The target was DinB, a putative damage-inducible protein from Nocardiopsaceae. The sequence used may represent just one domain of it.

Target sequence: MTDATPGPTAPAAFSASTDPARPVGDTAPLPGPLTVDQVAPWVLGTTTADERATLTGFLDYLRWAAARKARGLTDSDSRRRLVPSDTTVAGVLRHLTLVERNWFQRVLRADPAVEDELRPLLAAVESTFTVPDHTPIAAVIADYERECARSRAAVADHALDHAADHDELGPVSLRWILVHMIEETARHAGHLDILREQTDGTTGDRDPA

The binder was an antibody Fv, numbered here sequentially along each chain.

Starting sequences: VH: QVQLQESGPGLVKPSETLSLTCTVSGFPVNSYKNHWVRQAPGKGLEWLGVIYQLGGTNYNTPFTSRLTISVDTSKNQFSLKLSSVTAADTAVYYCARADFKAFDHWGQGTLVTVSS VL: EIVLTQSPDFQSVTPKEKVTITCRASQSVYTHLHWYQQKPDQSPKLLIKHVNTLESGIPSRFSGSGSGTDFTLTINSLEAEDAATYYCQQTSVSPKTFGQGTKLEIK

Predicted starting complex, target first:
């Protein structure tokens, strides 16, 4: 691992050191405070897994990576506006929370209450980056992790070939949703890497020494 | 107020194309998914297909080779064409709007008879 | 395709009685099950959406329940105006499908 590596870009490039007691293809959610060295064996357990475990493993790794970039920031630093847009660390994580809710609760589960909640927000994507004043970064992280747990429950209840009915795109399979969420979360994890470096110099997916 | 209204010829000859138009008001036609459903005399409801907000379509399996659903946003209409009709295609044809999957508004229906 | 089987096909009922109509799906439709009422020579009317949510303007004597593959429409204290054919519909997967219908008549 190089110090210059921004976020996870190639899980297969991680150290091959694994804990032989850890089940291969473990679907349990990654605990939030793990270090990179503790996560690498879990990621390597997905390299020969079936399709479901591979897709859910990649997404869970990226969820962990995204949340990690907000951990340890002060509330003030998490809301620093470091680019001309209103994009902040807290805002990116809030956006990912709403994207999780949109794809797994609104689209996959077709939950009517979530449809009502999200309909106005989806009309103006920029509003999904807004974090209410005085919201602690710890609450933003907890909300994200709670939403990810809800997403895992929804995924467990559906076959990969199950096609949810998306109003704009037409039928979208759970497989497609998982690939899209990997794409979405990876892109924003990269944004979080840059914002975190601009905030306090932290780089890559390693803890500072 | 939301309204949908079917229009088109009530009589179509076998082997010809059945063509219907649904005129909608109270919402832009491309802001909801819109469906076609039919009901043969004395029979139940049969879903024909849907047009999505971005213009994609999905058709019931028996109709994939004969059915075309299209939209004209300038007229606030969506349409059905069913080619190569037979007497088995005689039915009341309904257009319907889906709001989050449920078909919350339906047209009055129009009877189309396929006869020589 | 998902087949929805309603029971009964037909029921003759007395006003004020409780009526129960069932809908069984050939595989899970999760919560994407809706109920429609169709009176003679009229278009279908949405009654219940997403298993148990009453559509605006529908009397509270109508209720829905169930999950997965087994669903029920209940009419508590039937009124004469409830004589109609009732359809369940699944929208979980395409093709969207309807049950065969249940016709209720007043004795």

The site on DinB combined an acidic stretch (Asp165, Asp167 and Glu168), a helix-and-loop segment from Leu108 to Arg119, and the loop residues His158 and His162. All structures and binding effects below were computed, and none was tested experimentally. Each design was compared with the baseline, meaning the best variant up to that point.

## Design 1: heavy-chain Tyr52His

Heavy-chain Tyr52His was predicted to reduce binding sharply. In CDR-H2, the tyrosine had hydrogen-bonded to DinB's Asp165 and rested against that residue, His166, Asp167, Gly170 and Pro171. The histidine variant could not be placed reliably, so its contacts were unknown, though a smaller ring plausibly could not cover the same surface. Tyrosine stayed.

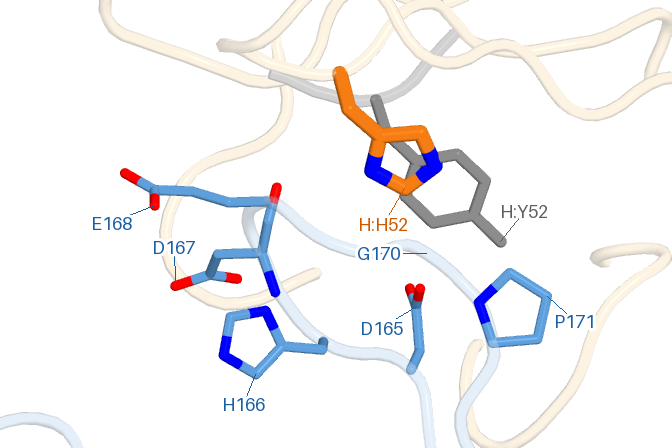
Heavy-chain Tyr52His, with the old side chain in gray, the new one in orange, and target residues including Asp165, Asp167 and Pro171 in blue. Throughout, dashed lines are the polar contacts of just the one model drawn; the text follows the consensus of the predictions, so the two can differ.

## Design 2: light-chain Ser92Tyr

With light-chain Ser92Tyr, the complex was expected to be more stable. The CDR-L3 serine had only grazed the target's His162 and Ala163, whereas tyrosine lay against His158 and His162 and hydrogen-bonded to His158. The ring probably filled space that serine left empty. Elsewhere, heavy-chain Lys101 traded contact with DinB's Ala110 for a hydrogen bond to the Asp165 backbone. This became the baseline.

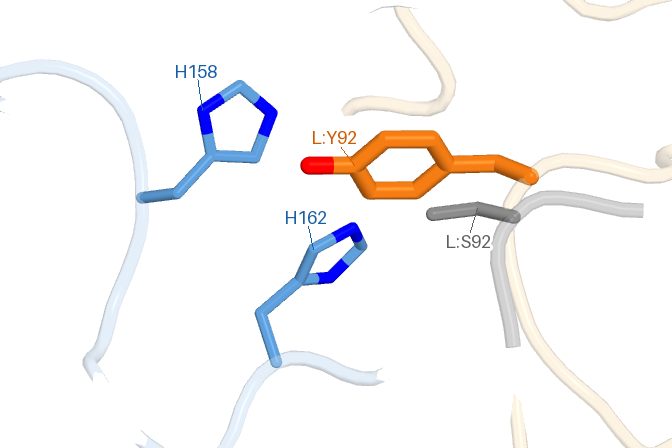
Light-chain Ser92Tyr beside target His158 and His162.

## Design 3: light-chain His32Asn

With light-chain His32Asn, the modeled association improved. The CDR-L1 histidine had hydrogen-bonded to the backbone of DinB's Arg109 and leaned on Ala110, while asparagine hardly reached either. These contacts did not explain the gain. The mutation was carried forward.

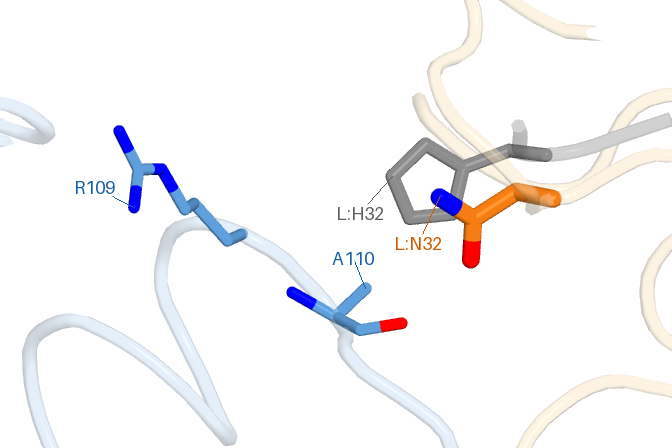
Light-chain His32Asn beside target Arg109 and Ala110.

## Design 4: light-chain Tyr92Ser

With light-chain Tyr92Ser, the binder was predicted to hold the target less firmly. Returning to serine gave up the hydrogen bond to DinB's His158 and the packing against His162, leaving a faint touch on Ala163. This agreed with Design 2, and tyrosine remained.

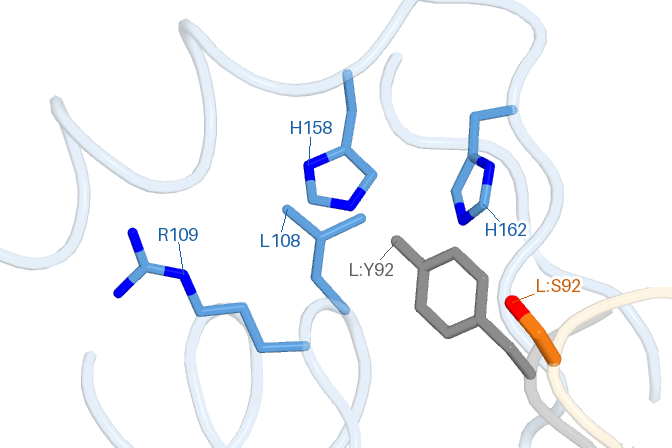
Light-chain Tyr92Ser with target Leu108, Arg109, His158 and His162.

## Design 5: heavy-chain Phe100Trp

For heavy-chain Phe100Trp, the prediction was little change in binding. Both rings, sitting in CDR-H3, met the target's Ala110, Asp111, Pro112 and Glu115. The larger one found no new partner, and the baseline kept phenylalanine.

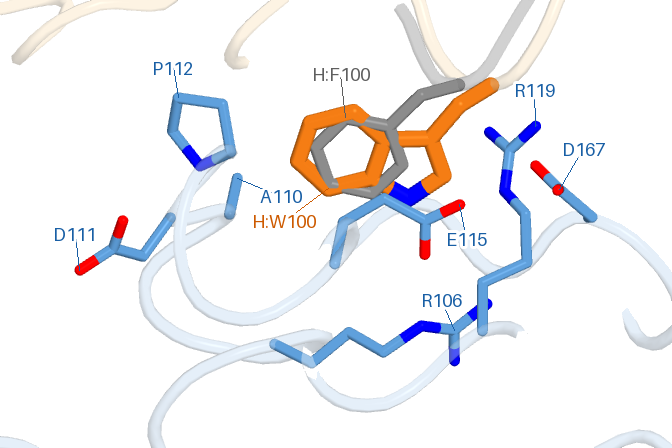
Heavy-chain Phe100Trp with target residues including Ala110, Asp111, Pro112 and Glu115.

## Design 6: heavy-chain Lys33Ser

Given heavy-chain Lys33Ser, the complex was computed to be about as stable as before. The CDR-H1 lysine had formed salt bridges with DinB's Asp165 and Asp167, and serine merely brushed Asp167. Heavy-chain Lys101 picked up a salt bridge to Asp167, which may have compensated. The mutation was not kept.

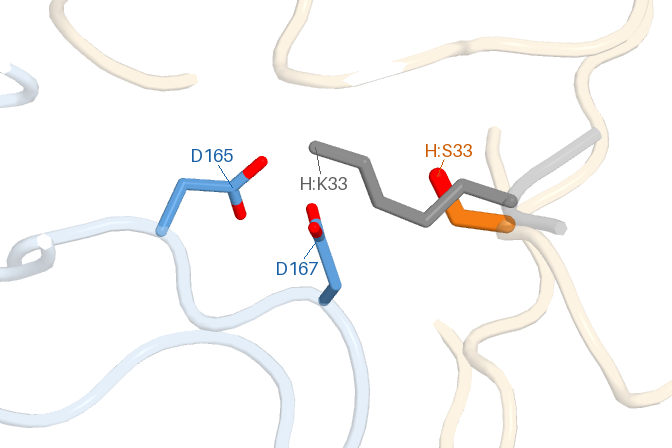
Heavy-chain Lys33Ser beside target Asp165 and Asp167.

## Design 7: heavy-chain Lys101Glu

With heavy-chain Lys101Glu, the predicted association held roughly steady. The CDR-H3 lysine had made a salt bridge with the target's Asp165 and a hydrogen bond to its backbone. Glutamate instead put negative charge near Asp165 and Asp167, and heavy-chain Tyr52 lost contact with DinB's His166. Like charges normally repel, so the contacts left this tolerance unexplained. Lysine stayed.

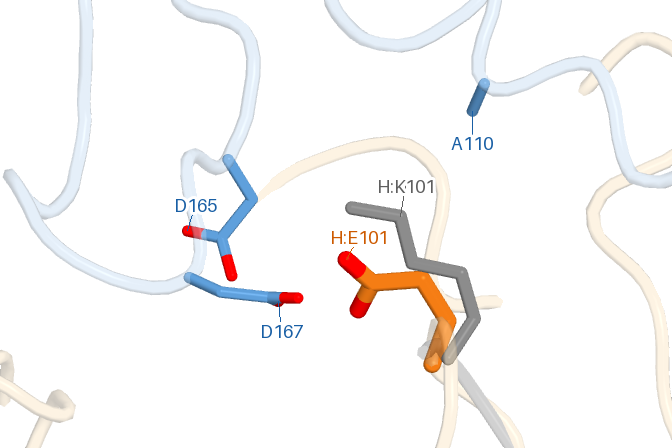
Heavy-chain Lys101Glu near target Ala110, Asp165 and Asp167.

## Design 8: heavy-chain Leu54Val

With heavy-chain Leu54Val, the modeled binder held the target less firmly. Valine still touched DinB's Glu168 but lost leucine's backbone-to-backbone hydrogen bond with it. Its CDR-H2 neighbors suffered too: Gln53 lost its backbone bond to the target's Asp167, and Tyr52 its packing against His166 and Asp167. Valine branches close to the backbone, which may have disturbed the whole loop's fit. Leucine was retained.

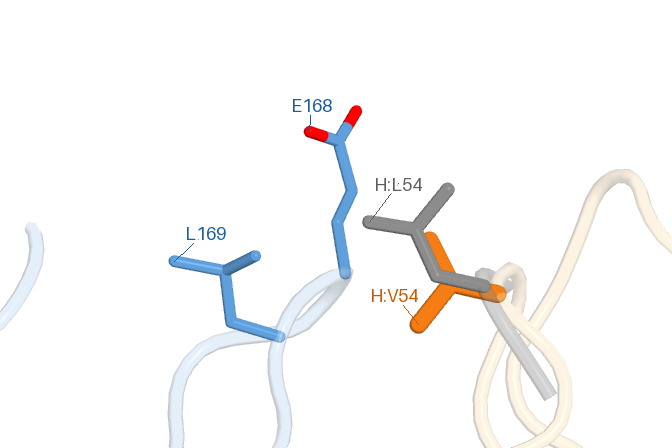
Heavy-chain Leu54Val beside target Glu168 and Leu169.

## Design 9: light-chain Thr31Glu

Light-chain Thr31Glu was predicted to enhance binding. The CDR-L1 threonine had scarcely reached DinB's Pro112. Glutamate settled against it and formed a salt bridge with Arg109, suggesting that both length and negative charge suited this spot. Light-chain Tyr30 also gained contact with that arginine, and light-chain Tyr92 a hydrogen bond to the target's Leu108 backbone. This became the baseline.

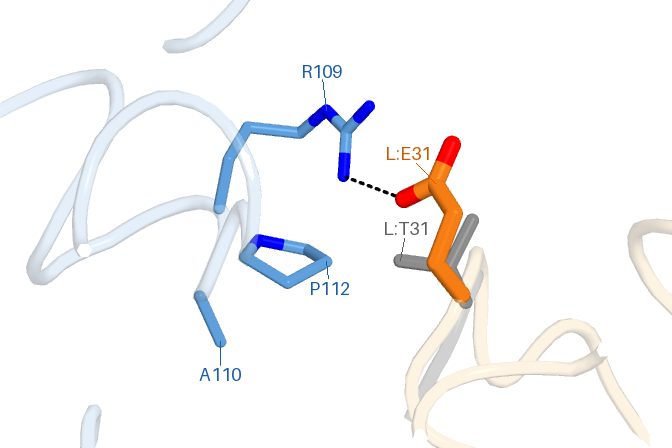
Light-chain Thr31Glu with target Arg109, Ala110 and Pro112.

## Design 10: heavy-chain Lys101Asn

With heavy-chain Lys101Asn, the complex was expected to stay about as stable. Asparagine gave up lysine's salt bridge and hydrogen bond to DinB's Asp165, keeping only a marginal contact. Together with Design 7, this suggested that those bonds added little overall. The baseline was unchanged.

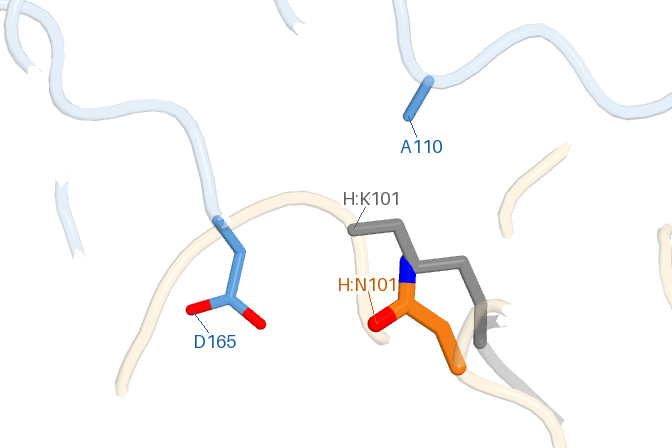
Heavy-chain Lys101Asn near target Ala110 and Asp165.

## Design 11: heavy-chain Tyr52Asn

With heavy-chain Tyr52Asn, the computed association deteriorated greatly. Tyrosine's hydrogen bond to DinB's Asp165 and its broad packing disappeared, and asparagine only skimmed Asp167 and Glu168. Heavy-chain Gln53 also lost its hold on those two residues. Since histidine had fared badly too, the tyrosine probably anchored CDR-H2, and it stayed.

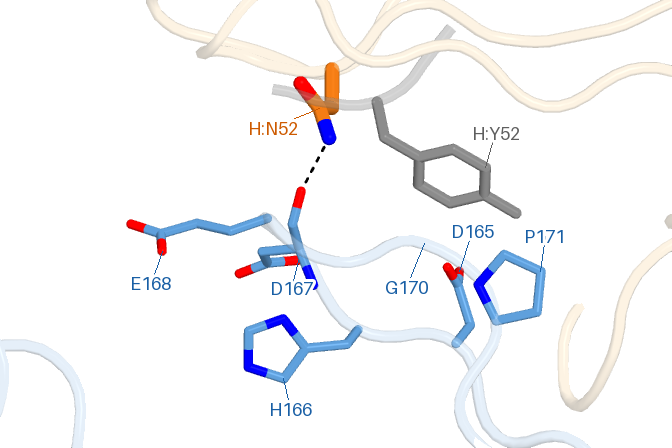
Heavy-chain Tyr52Asn with target Asp165 through Glu168, Gly170 and Pro171.

## Design 12: heavy-chain Gln53Leu

With heavy-chain Gln53Leu, the binder was predicted to hold on about as firmly. Leucine preserved the packing against DinB's Asp167 and Glu168 and the backbone bond to Asp167, although heavy-chain Leu54 lost its bond to Glu168. Backbone pairing needs no polar side chain, which may explain the tolerance. Glutamine remained.

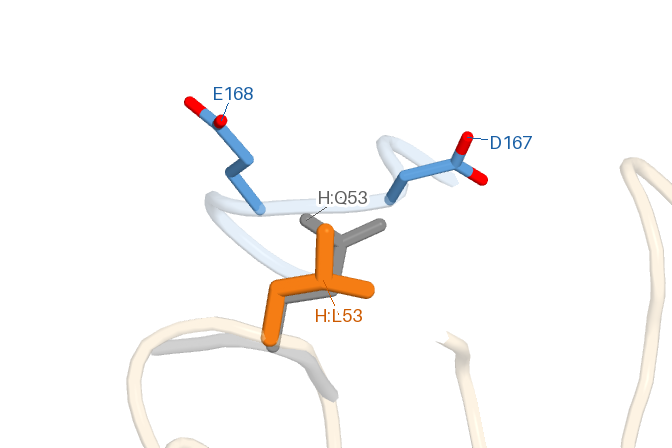
Heavy-chain Gln53Leu beside target Asp167 and Glu168.

## Design 13: heavy-chain Phe100Arg

Heavy-chain Phe100Arg left predicted binding about the same. Arginine exchanged the ring's contacts around DinB's Pro112 for a salt bridge with Asp116, while lying against the like-charged Arg119. Heavy-chain Lys101 gained a salt bridge to the target's Asp167. Gains and losses may have canceled, and phenylalanine was kept.

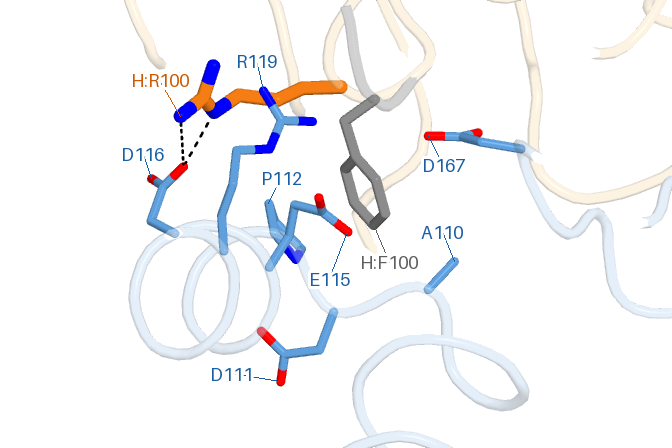
Heavy-chain Phe100Arg with target residues including Pro112, Asp116 and Arg119.

## Design 14: light-chain Tyr92Gly

Given light-chain Tyr92Gly, the complex was computed to be far less stable. By now tyrosine lay against DinB's Arg109, Ala110 and His162, and hydrogen-bonded to His158 and the Leu108 backbone. Glycine, lacking a side chain, made only glancing contact with His162 and Ala163. Light-chain Tyr30 also lost touch with the target's Arg109, and heavy-chain Leu54 its backbone bond to Glu168. An empty space and a looser loop may both have contributed. Tyrosine stayed.

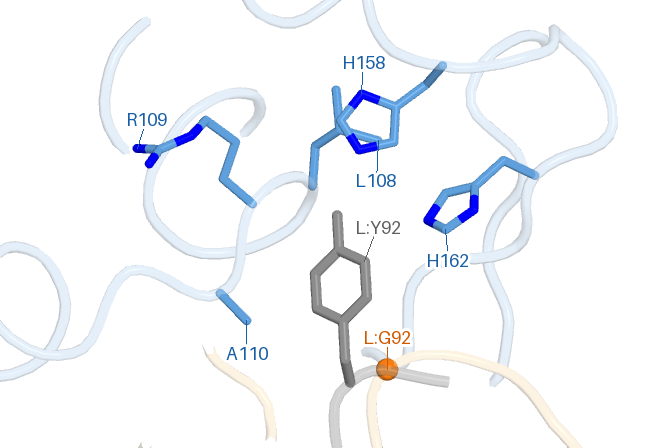
Light-chain Tyr92Gly with target Leu108 through Ala110, His158 and His162.

## Design 15: light-chain Tyr92Phe

With light-chain Tyr92Phe, the modeled association was essentially maintained. Phenylalanine lost tyrosine's hydrogen bonds but nestled against DinB's Arg109, Ala110, His158 and His162, and light-chain Tyr30 gained contact with His158. Set beside serine and glycine, this suggested that the ring mattered more than the hydroxyl. The baseline kept tyrosine.

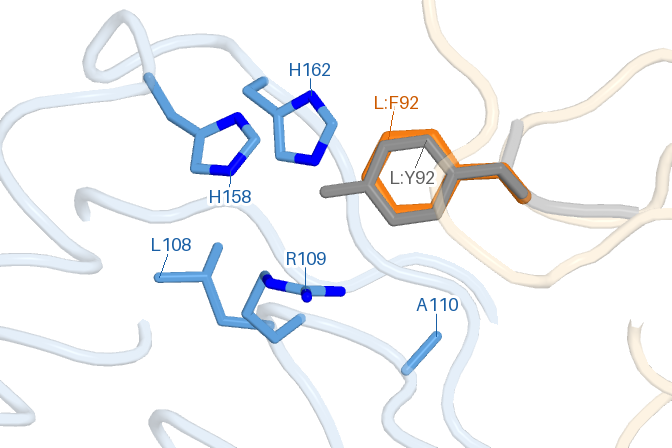
Light-chain Tyr92Phe with target Leu108 through Ala110, His158 and His162.

## What the predictions favored

The best overall was Design 9, carrying light-chain Thr31Glu, His32Asn and Ser92Tyr. It was predicted to bind far better than the start, and its interface was modeled with confidence.

Final sequences: VH: QVQLQESGPGLVKPSETLSLTCTVSGFPVNSYKNHWVRQAPGKGLEWLGVIYQLGGTNYNTPFTSRLTISVDTSKNQFSLKLSSVTAADTAVYYCARADFKAFDHWGQGTLVTVSS VL: EIVLTQSPDFQSVTPKEKVTITCRASQSVYENLHWYQQKPDQSPKLLIKHVNTLESGIPSRFSGSGSGTDFTLTINSLEAEDAATYYCQQTYVSPKTFGQGTKLEIK

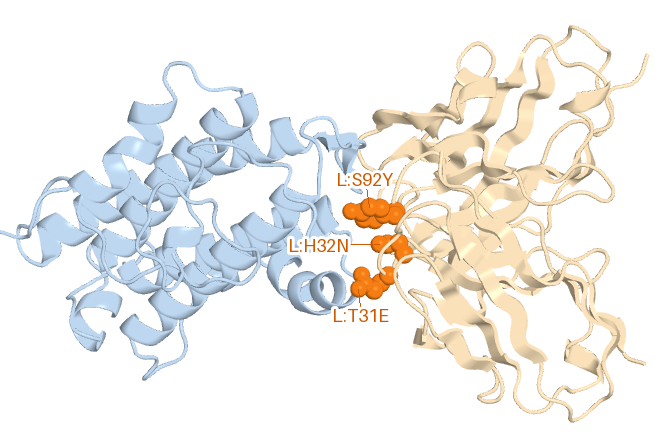
The whole final complex, with the target in pale blue, the binder in pale orange, and side chains that differ from the start as orange spheres.

Along DinB's acidic stretch, the predictions favored a well-seated CDR-H2, with heavy-chain Tyr52 covering the surface and Leu54 allowing backbone pairing. Charge matching there seemed less important, since heavy-chain Lys33 and Lys101 could each be replaced, though they were never changed together. Heavy-chain positions 53 and 100 also accepted the sizable alternatives tried.

On the light chain, the predictions favored an aromatic ring at 92 against the target's histidines, glutamate at 31 facing its Arg109, and asparagine over histidine at 32, where the final model showed a hydrogen bond to DinB's Ala110 backbone. The changes to avoid, on these estimates, were smaller polar residues at heavy-chain 52, valine at heavy-chain 54, and very small residues at light-chain 92.